# Fitting an antibody to the helical face of a DinB superfamily protein

A helical surface that mixes small hydrophobic side chains with glutamines and charged groups poses an awkward problem: a binder has to cover the nonpolar patches without stranding polar groups away from water. That was the task for an antibody Fv against this site on a DinB superfamily protein from Planctomycetota. Nothing was measured in a lab; the structures and the outcomes were both computed predictions.

Target: MPIESTPNHNIRPQGDSAADAFIAESRQTLDSAQQKIVHCLDQLTEDDLQWRPFPSANSLQMIVLHLCGNVRQWIMHGVGEQPDVRNRPQEFAEQPRLAKAVLLAQLSQTIADADAVLREFDIQRLTEARNVQGFDANLLSVIYDSVSHFVGHTHQIVYITRLRLGDAYRFAWVPEGIDRAQGGE

Starting Fv: VH: QVQLVQSGAEVKKPGASVKVSCKGSGYEFKGFPIHWVRQAPGQRLEWIGEINPFFNVTKYNQKFKGRVTLTVDISASTAYMELSSLRSEDTAVYYCARILPVELLPYFGQIWGQGTLVTVSS VL: DVVMTQSPLSLPVTPGEPASISCRSSQSLLYTSGYNFLNWYLQKPGQSPQLLIYGASNRASGVPDRFSGSGSGTDFTLKISRVEAEDVGVYYCMQTGYIKKTFGQGTKVEIK

Backbone model:
Amino acid sequence: MPIESTPNHNIRPQGDSAADAFIAESRQTLDSAQQKIVHCLDQLTEDDLQWRPFPSANSLQMIVLHLCGNVRQWIMHGVGEQPDVRNRPQEFAEQPRLAKAVLLAQLSQTIADADAVLREFDIQRLTEARNVQGFDANLLSVIYDSVSHFVGHTHQIVYITRLRLGDAYRFAWVPEGIDRAQGGE
Amino acid sequence: QVQLVQSGAEVKKPGASVKVSCKGSGYEFKGFPIHWVRQAPGQRLEWIGEINPFFNVTKYNQKFKGRVTLTVDISASTAYMELSSLRSEDTAVYYCARILPVELLPYFGQIWGQGTLVTVSS
Amino acid sequence: DVVMTQSPLSLPVTPGEPASISCRSSQSLLYTSGYNFLNWYLQKPGQSPQLLIYGASNRASGVPDRFSGSGSGTDFTLKISRVEAEDVGVYYCMQTGYIKKTFGQGTKVEIK
């Protein structure tokens, strides 16, 4: 079984509280997930980004734009109180083909913007009520749900990438002594 | 060739407005944010704000108290910075730049415009 | 605001000798991936700033290997192993980890 892992867990800020740890883990999870997506798209052709297994399925382009829209609505608007600029129906509509460079740039900018919001976040606000995308929640739930959603689609992207590449897929990291024969190639 | 080319020098009186243009070429303009930075004579660089052309999202340095407006014209691959209610201390060279998050730097370069001198004097 | 403090502010050097510039941030710039949101720029006389180092320690494309960056969190250093005449100008650190981006005061490097 192939294994994707980070061979060098990056230094996390040491928080004083469970709330600090939650924010630090949320930031780390978004970063790790975006690195997986970048790694996937880097291996794919421009045509692969548009591929759909059947007409009603989402392409990688659609999924990336959907991730950008969700994070900007839930983190930048919901948590960071920036204007809600999301057009969710457009994320799933037929759209002009975007270059891989544009998708990568906007994904990475979205995560960088989200990280700045979370870095500046006052952890005492985690239990504040918020309505995001029509859902009543608190800011802890808003962050948790957006991050979980991002990870879910990240693994969807990994799976689609492996469907396109088969044995040509290159794993990002292979920890020493773990399943090297299946994950290190 | 990737470049940012800015409009020419301006001389303005206090209270007027200035609009500086920044035309990008050689890359997918809508994919990358444009930052604006200024440098008064003999002073440090000072960040003014940024605009993301794709999502039309702006961020501003609050020092400018709504005097600055950042816009883009995607079809012309051009970003604009308008600064109103000019004061003598706004005399500076104004730069546009494609400043990138660390995740993008292995793939793309950072680019600066040549600068636009704006002189505010009575 | 995240305050960036450079030292020294003026650095006269003899060609061929090393130079070292420090930058301190009032807030941690360490990203969860282990990268630091700290860039170094050189502004040569009459020119736009040019990126030298990103992520505290990574040389930008085309930058000579005599330039190196180090540090993490709040304390950062740019070193020039052997200063050349073309290295004169003002060096700036910049943080990009917060919404409002901020620069250090600059360090003017001059040939004696």
């Amino acid at each position: 079984m192939p294994i994707e892992s980070t061979p060098n867990h990056n230094i996390r800020p040491q928080g004083d509280s469970a709330a600090d740890a939650f924010i630090a883990e949320s930031r780390q999870t978004l970063d790790s997930a975006q690195q997986k997506i970048v790694h996937c798209l880097d291996q794919l052709t421009e045509d692969d980004l548009q591929w759909r297994p059947f007409p009603s399925a989402n392409s990688l382009q659609m999924i990336v734009l959907h991730l950008c829209g969700n994070v900007r609505q839930w983190i930048m608007h919901g948590v960071g109180e920036q204007p809600d600029v999301r057009n969710r129906p457009q994320e799933f509509a037929e759209q002009p083909r975007l270059a891989k460079a544009v998708l990568l740039a906007q994904l990475s900018q979205t995560i960088a913007d989200a990280d700045a919001v979370l870095r500046e976040f006052d952890i005492q606000r985690l239990t504040e009520a918020r309505n995001v995308q029509g859902f009543d929640a608190n800011l802890l739930s808003v962050i948790y749900d957006s991050v979980s959603h991002f990870v879910g689609h990240t693994h969807q992207i990994v799976y689609i990438t492996r469907l396109r590449l088969g044995d040509a897929y290159r794993f990002a990291w292979v920890p020493e002594g773990i399943d090297r024969a299946q994950g290190g190639e | 060739q990737v470049q940012l080319v800015q409009s020419g020098a301006e001389v303005k009186k206090p209270g007027a407005s200035v609009k500086v243009s920044c035309k990008g070429s050689g890359y997918e303009f809508k994919g990358f944010p444009i930052h604006w930075v200024r440098q008064a004579p003999g002073q440090r660089l000072e960040w003014i704000g940024e605009i993301n052309p794709f999502f039309n999202v702006t961020k501003y340095n609050q020092k400018f108290k709504g005097r600055v407006t950042l816009t883009v014209d995607i079809s012309a691959s051009t970003a604009y910075m308008e600064l109103s209610s000019l004061r003598s201390e706004d005399t500076a060279v104004y730069y546009c730049a494609r400043i990138l998050p660390v995740e993008l730097l292995p793939y793309f370069g950072q680019i600066w415009g040549q600068g636009t001198l704006v002189t505010v004097s009575s | 605001d995240v305050v960036m403090t450079q030292s020294p502010l003026s650095l006269p050097v003899t060609p061929g000798e090393p130079a070292s510039i420090s930058c301190r941030s009032s807030q941690s710039l360490l990203y969860t991936s282990g990268y630091n949101f700290l860039n170094w720029y050189l502004q040569k006389p009459g020119q736009s700033p040019q990126l030298l180092i990103y992520g505290a320690s990574n040389r930008a494309s085309g930058v000579p290997d005599r330039f190196s960056g180090s540090g993490s969190g709040t304390d950062f250093t740019l070193k020039i192993s052997r200063v050349e005449a073309e290295d004169v100008g003002v060096y700036y650190c910049m943080q990009t980890g917060y919404i409002k981006k901020t620069f250090g005061q600059g360090t003017k490097v001059e040939i004696k």

Numbering is sequential along each chain, and binder residues are marked VH or VL. Each mutant was built on, and compared with, the best design so far, the incumbent.

## The hydrophobic residues of CDR-H2 and CDR-H3

VH L104W + VL L29D was strongly disfavored by the calculation. The CDR-H3 leucine had rested against target L104, A105 and S108, whereas VL L29, in CDR-L1, had no consistent partner. The mutant could not be placed reliably on the target. Crowding by tryptophan was plausible, but so was disturbance of CDR-L1 by the new charge.

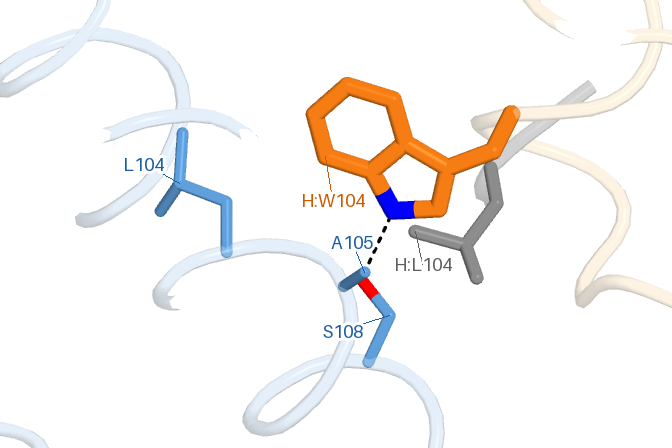
VH L104W beside target L104, A105 and S108, with the old side chain gray, the new one orange and target residues blue. Only one of the repeated predictions is pictured each time, with dashes for its possible hydrogen bonds; some don't hold up in repeat predictions, and the text doesn't count them.

VH F55L, in CDR-H2, was heavily disfavored. The phenylalanine had lain against target C68, R72 and Q106, and with leucine there was no dependable model of the complex. Hydrophobicity alone apparently could not replace a broad, flat ring.

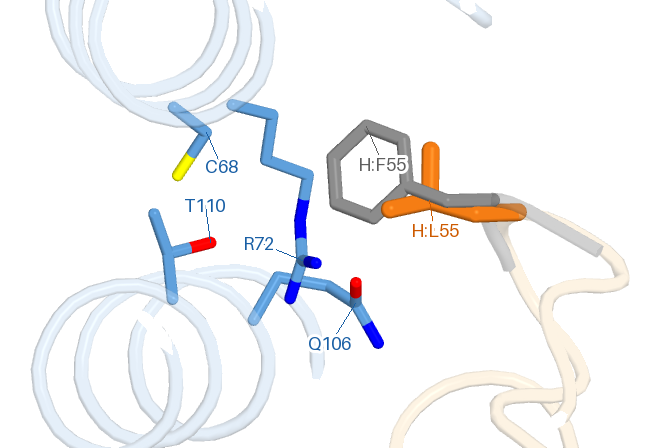
VH F55L with target C68, R72 and Q106.

The calculation also strongly disfavored VH F55Q. Glutamine offered hydrogen bonding in place of the ring's packing surface, but again the Fv found no well-defined position.

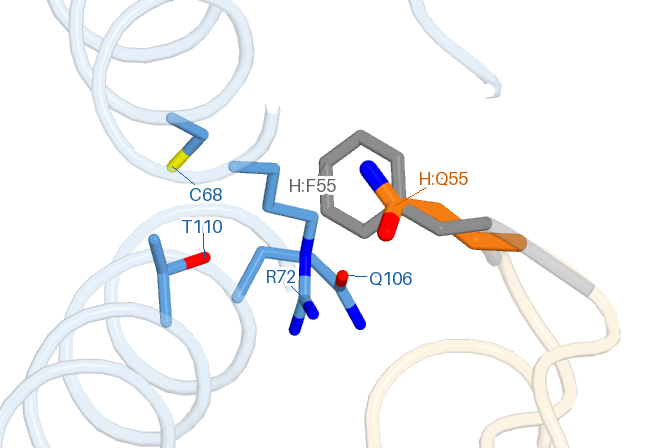
VH F55Q with target C68, R72 and Q106.

VH L104F was disfavored by a wide margin. The docking became uncertain, this time with no second mutation to share the blame. I suspect that the space against target A105 and S108 suited a branched aliphatic side chain better than a larger, rigid ring.

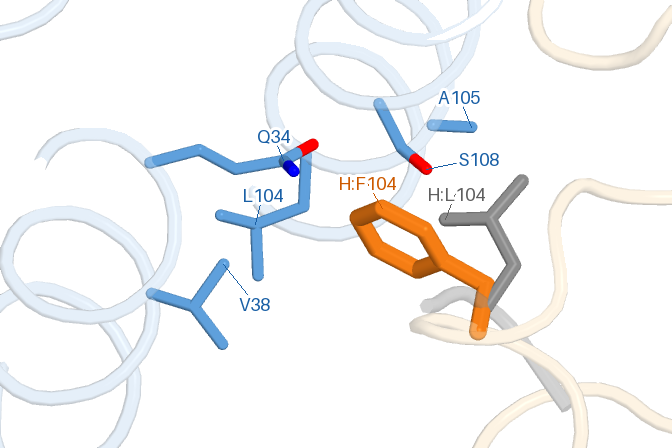
VH L104F near target V38, L104, A105 and S108.

## CDR-H1 beside target V102

VH K30I was strongly favored by the calculation and became the incumbent. The lysine had only grazed target L98 and Q106, while isoleucine settled against target V102. The likely benefit came from trading a flexible, charged side chain for a compact nonpolar one beside a hydrophobic patch.

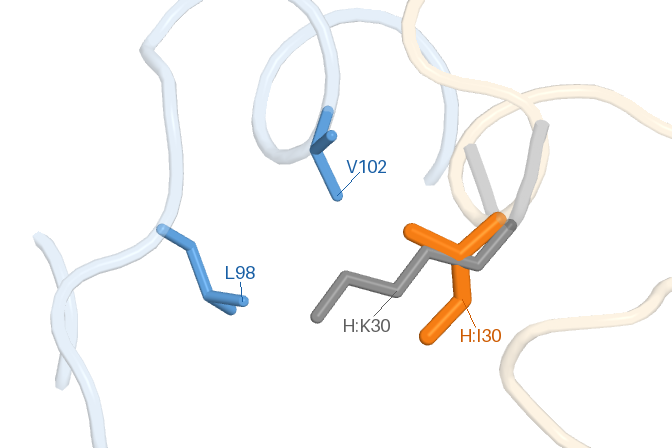
VH K30I with target L98 and V102.

## The aromatic rings of CDR-L1 and CDR-H2

VL Y31V was disfavored. The CDR-L1 tyrosine had leaned on target D31 and D115, but valine merely brushed target R27, D115 and R119. It was probably too short, and without a polar group it had little to offer these charged neighbors.

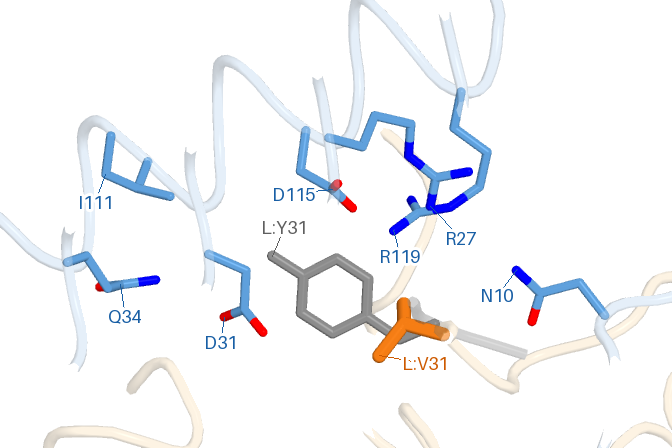
VL Y31V among target R27, D31, D115 and R119.

VH F54N, in CDR-H2, was sharply disfavored. The ring had nestled among target L65, L98, V102 and Q106, and the mutant gave no trustworthy arrangement of the complex. A small amide was presumably a poor substitute on so hydrophobic a surface.

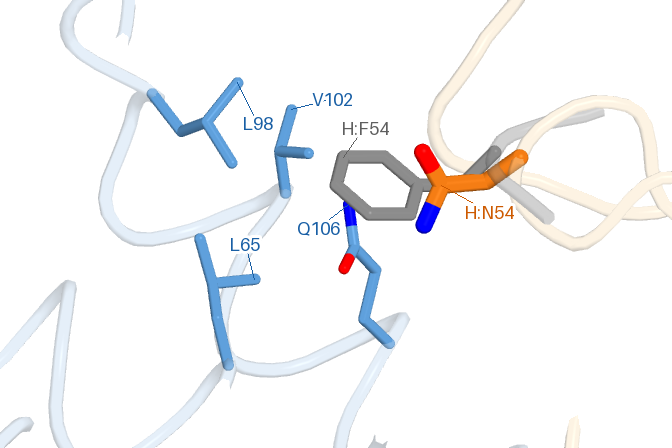
VH F54N with target L65, L98, V102 and Q106.

The calculation was essentially indifferent to VL Y31R + VL S33N, so the incumbent stayed. Arginine replaced the tyrosine's packing with a salt bridge to target D31. The serine had skimmed that same aspartate, and asparagine made only glancing contact with it and with target P7, N8 and Q35. The salt bridge may have compensated for the lost ring, although neither mutation was tested alone.

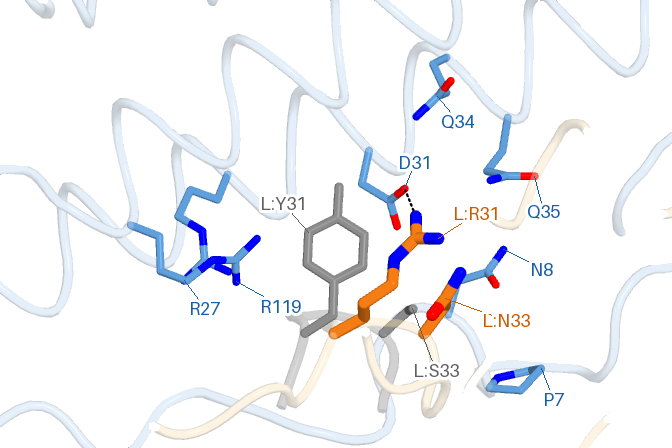
VL Y31R + VL S33N near target P7, N8, D31 and Q35.

VH F55Q, now made with VH I30 present, was plainly disfavored. This time the complex could be modelled: glutamine kept the contact with target R72 but lost those with target C68 and Q106. That supported the idea that the ring's breadth mattered.

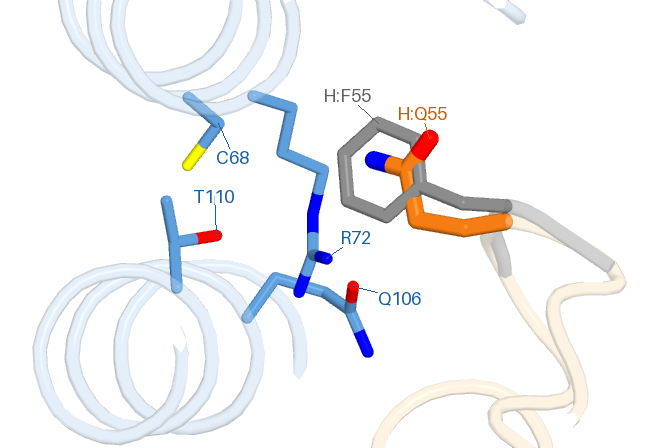
VH F55Q beside target C68, R72, Q106 and T110.

## CDR-H3 and the neighboring CDR-L1

The calculation favored VH Y107R, which was carried forward. The CDR-H3 tyrosine had simply rested against target D42, whereas arginine formed a salt bridge with it. A positive charge seemed the better partner for this carboxylate.

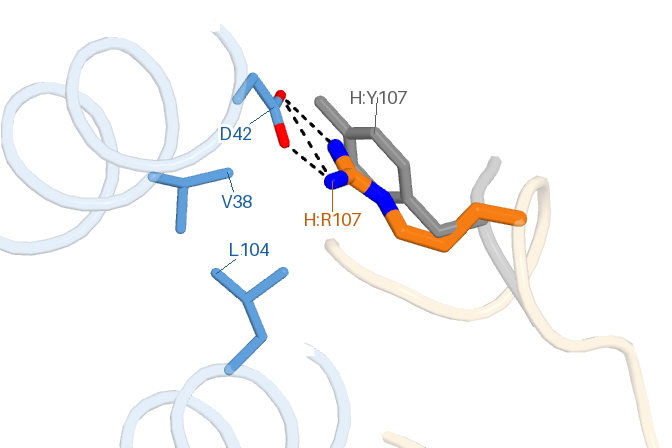
VH Y107R with target V38, D42 and L104.

VH L104W + VL T32D was strongly disfavored. Tryptophan retained the leucine's contacts and added hydrogen bonds to target S108 and the backbone of target L104. In CDR-L1, aspartate exchanged the threonine's packing against target Q28 for a salt bridge with target R27. VL Y31 also reached that arginine, and the VH I30 backbone hydrogen-bonded to target Q106.

Against these gains, VH E28, F54 and V57 lost touch with target A99, V102 and V85, respectively. The bulky ring may have shifted VH, consistent with the earlier aromatic substitutions here, though the aspartate could also have contributed.

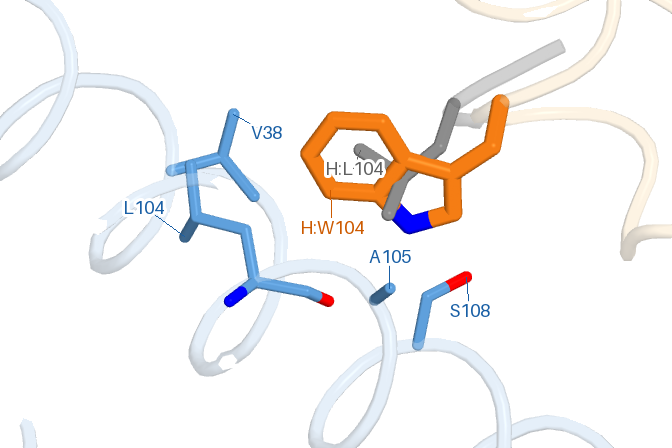
VH L104W with target V38, L104, A105 and S108.

VH G109S + VL F37L was favored, and the pair joined the incumbent. Neither glycine nor serine at this CDR-H3 position had a lasting target contact. In CDR-L1, phenylalanine had packed against target R119, while leucine only brushed target D115 and R119. Elsewhere, the VL L30 backbone gained a hydrogen bond to target R119, and VH L104 lost contact with target L104. The smaller side chain may have let the arginine approach the loop backbone, but the contacts did not settle which mutation helped.

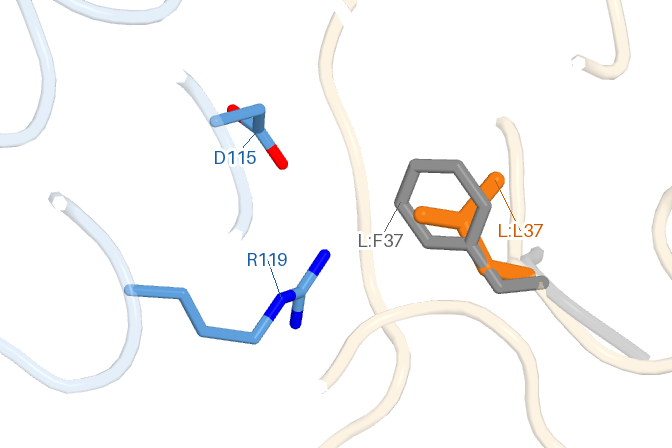
VL F37L beside target D115 and R119.

## CDR-H1, CDR-H2 and CDR-L3 along the helix

VH F32L + VH N52P was heavily disfavored by the calculation. The CDR-H1 phenylalanine had covered target A105, and the CDR-H2 asparagine had hydrogen-bonded to target Q106. No reliable placement emerged for the mutant. Proline lacks the side-chain amide and restricts the backbone, while leucine offers less surface, so either could have been responsible.

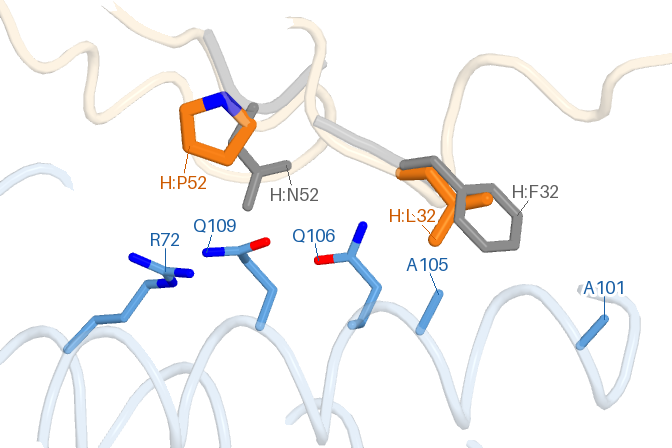
VH F32L + VH N52P near target A105, Q106 and Q109.

VH V57W, in CDR-H2, was neither favored nor disfavored, and was not kept. Valine had touched target V85; tryptophan also reached target R72, M76 and Q82, hydrogen-bonding to the last. VH I30 gained a hydrogen bond to target Q106, as did VH G31 and N52 to target Q109, while VH E28 left target A99. The contacts did not explain why this larger footprint brought no advantage.

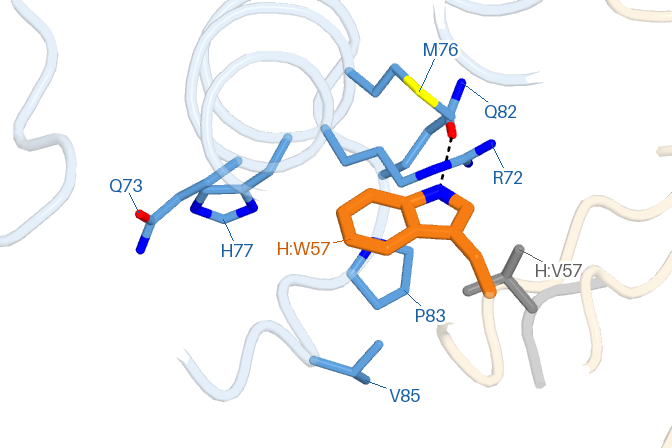
VH V57W among target R72, M76, Q82 and V85.

VH E50D made little difference to the calculation, and the incumbent stood. The CDR-H2 glutamate had sat near the like charge of target D113, and the shorter aspartate made no persistent contact. Perhaps the repulsion had cost little, since VH K59 already paired with target D113.

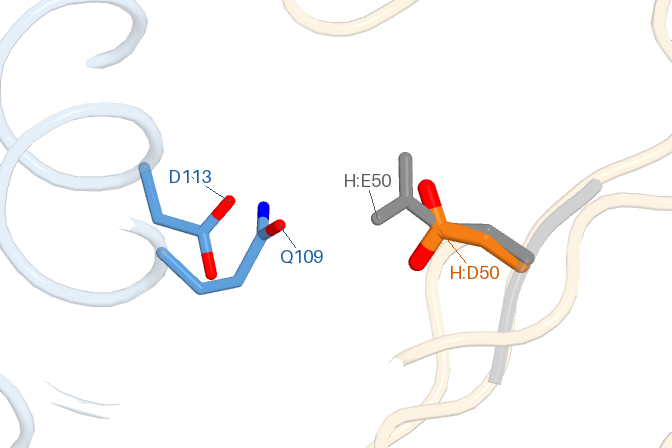
VH E50D with target Q109 and D113.

The calculation strongly disfavored VH F32E + VL G97A. Glutamate still lay against target A105, as the ring had. In CDR-L3, alanine kept the glycine's backbone hydrogen bond to target R119 and added packing there. The VH I30 backbone gained a hydrogen bond to target Q106, but VL Y31 lost its bond to target D31, and VH E28 and V57 parted from target A99 and V85. Pressing a carboxylate against a methyl group seemed the likelier cost, although losing the glycine could also have strained CDR-L3.

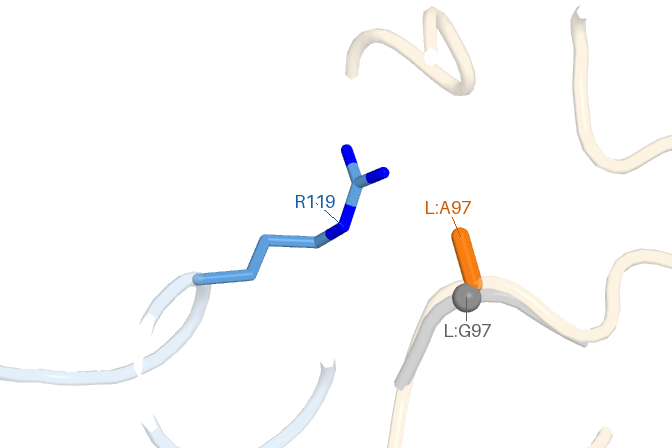
VL G97A beside target R119.

## The interface as a whole

The best design carried VH K30I + VH Y107R + VH G109S + VL F37L. It was strongly favored over the starting Fv, and its interface was predicted with confidence.

Final Fv: VH: QVQLVQSGAEVKKPGASVKVSCKGSGYEFIGFPIHWVRQAPGQRLEWIGEINPFFNVTKYNQKFKGRVTLTVDISASTAYMELSSLRSEDTAVYYCARILPVELLPRFSQIWGQGTLVTVSS VL: DVVMTQSPLSLPVTPGEPASISCRSSQSLLYTSGYNLLNWYLQKPGQSPQLLIYGASNRASGVPDRFSGSGSGTDFTLKISRVEAEDVGVYYCMQTGYIKKTFGQGTKVEIK

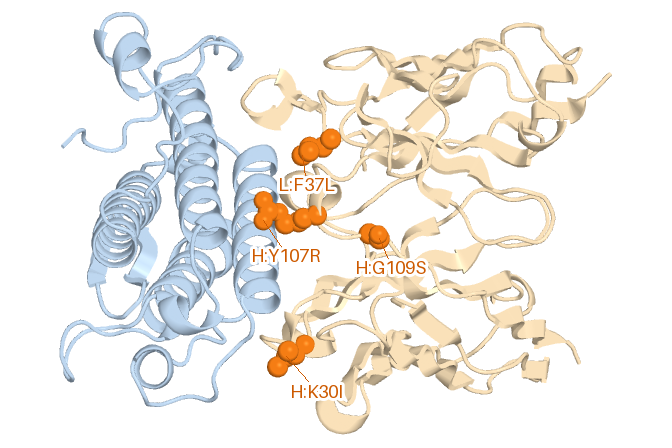
The whole final complex, with the target pale blue, the binder pale orange and side chains that differ from the start as orange spheres.

The predictions favored a closely fitted hydrophobic center supplied by VH: isoleucine at 30 against target V102, phenylalanines at 54 and 55 around target Q106, and leucine at 104 against target A105 and S108. Phenylalanine at VH 32 also looked worth keeping, though it was only changed in pairs.

Around that center they favored polar partners for the target's charges. Arginine at VH 107 met target D42, and a long, polar-tipped side chain at VL 31 reached target D31. VL backbone groups bonded to target R119 and E120, and VH K59, never varied, paired with target D113. Serine at VH 109 and leucine at VL 37 were supported only together.

By these predictions, the things to avoid were aromatic bulk at VH 104, smaller or polar replacements for the CDR-H2 rings, a short nonpolar residue at VL 31 and, less certainly, an acid at VH 32. Extra contacts alone were no guarantee of better predicted binding.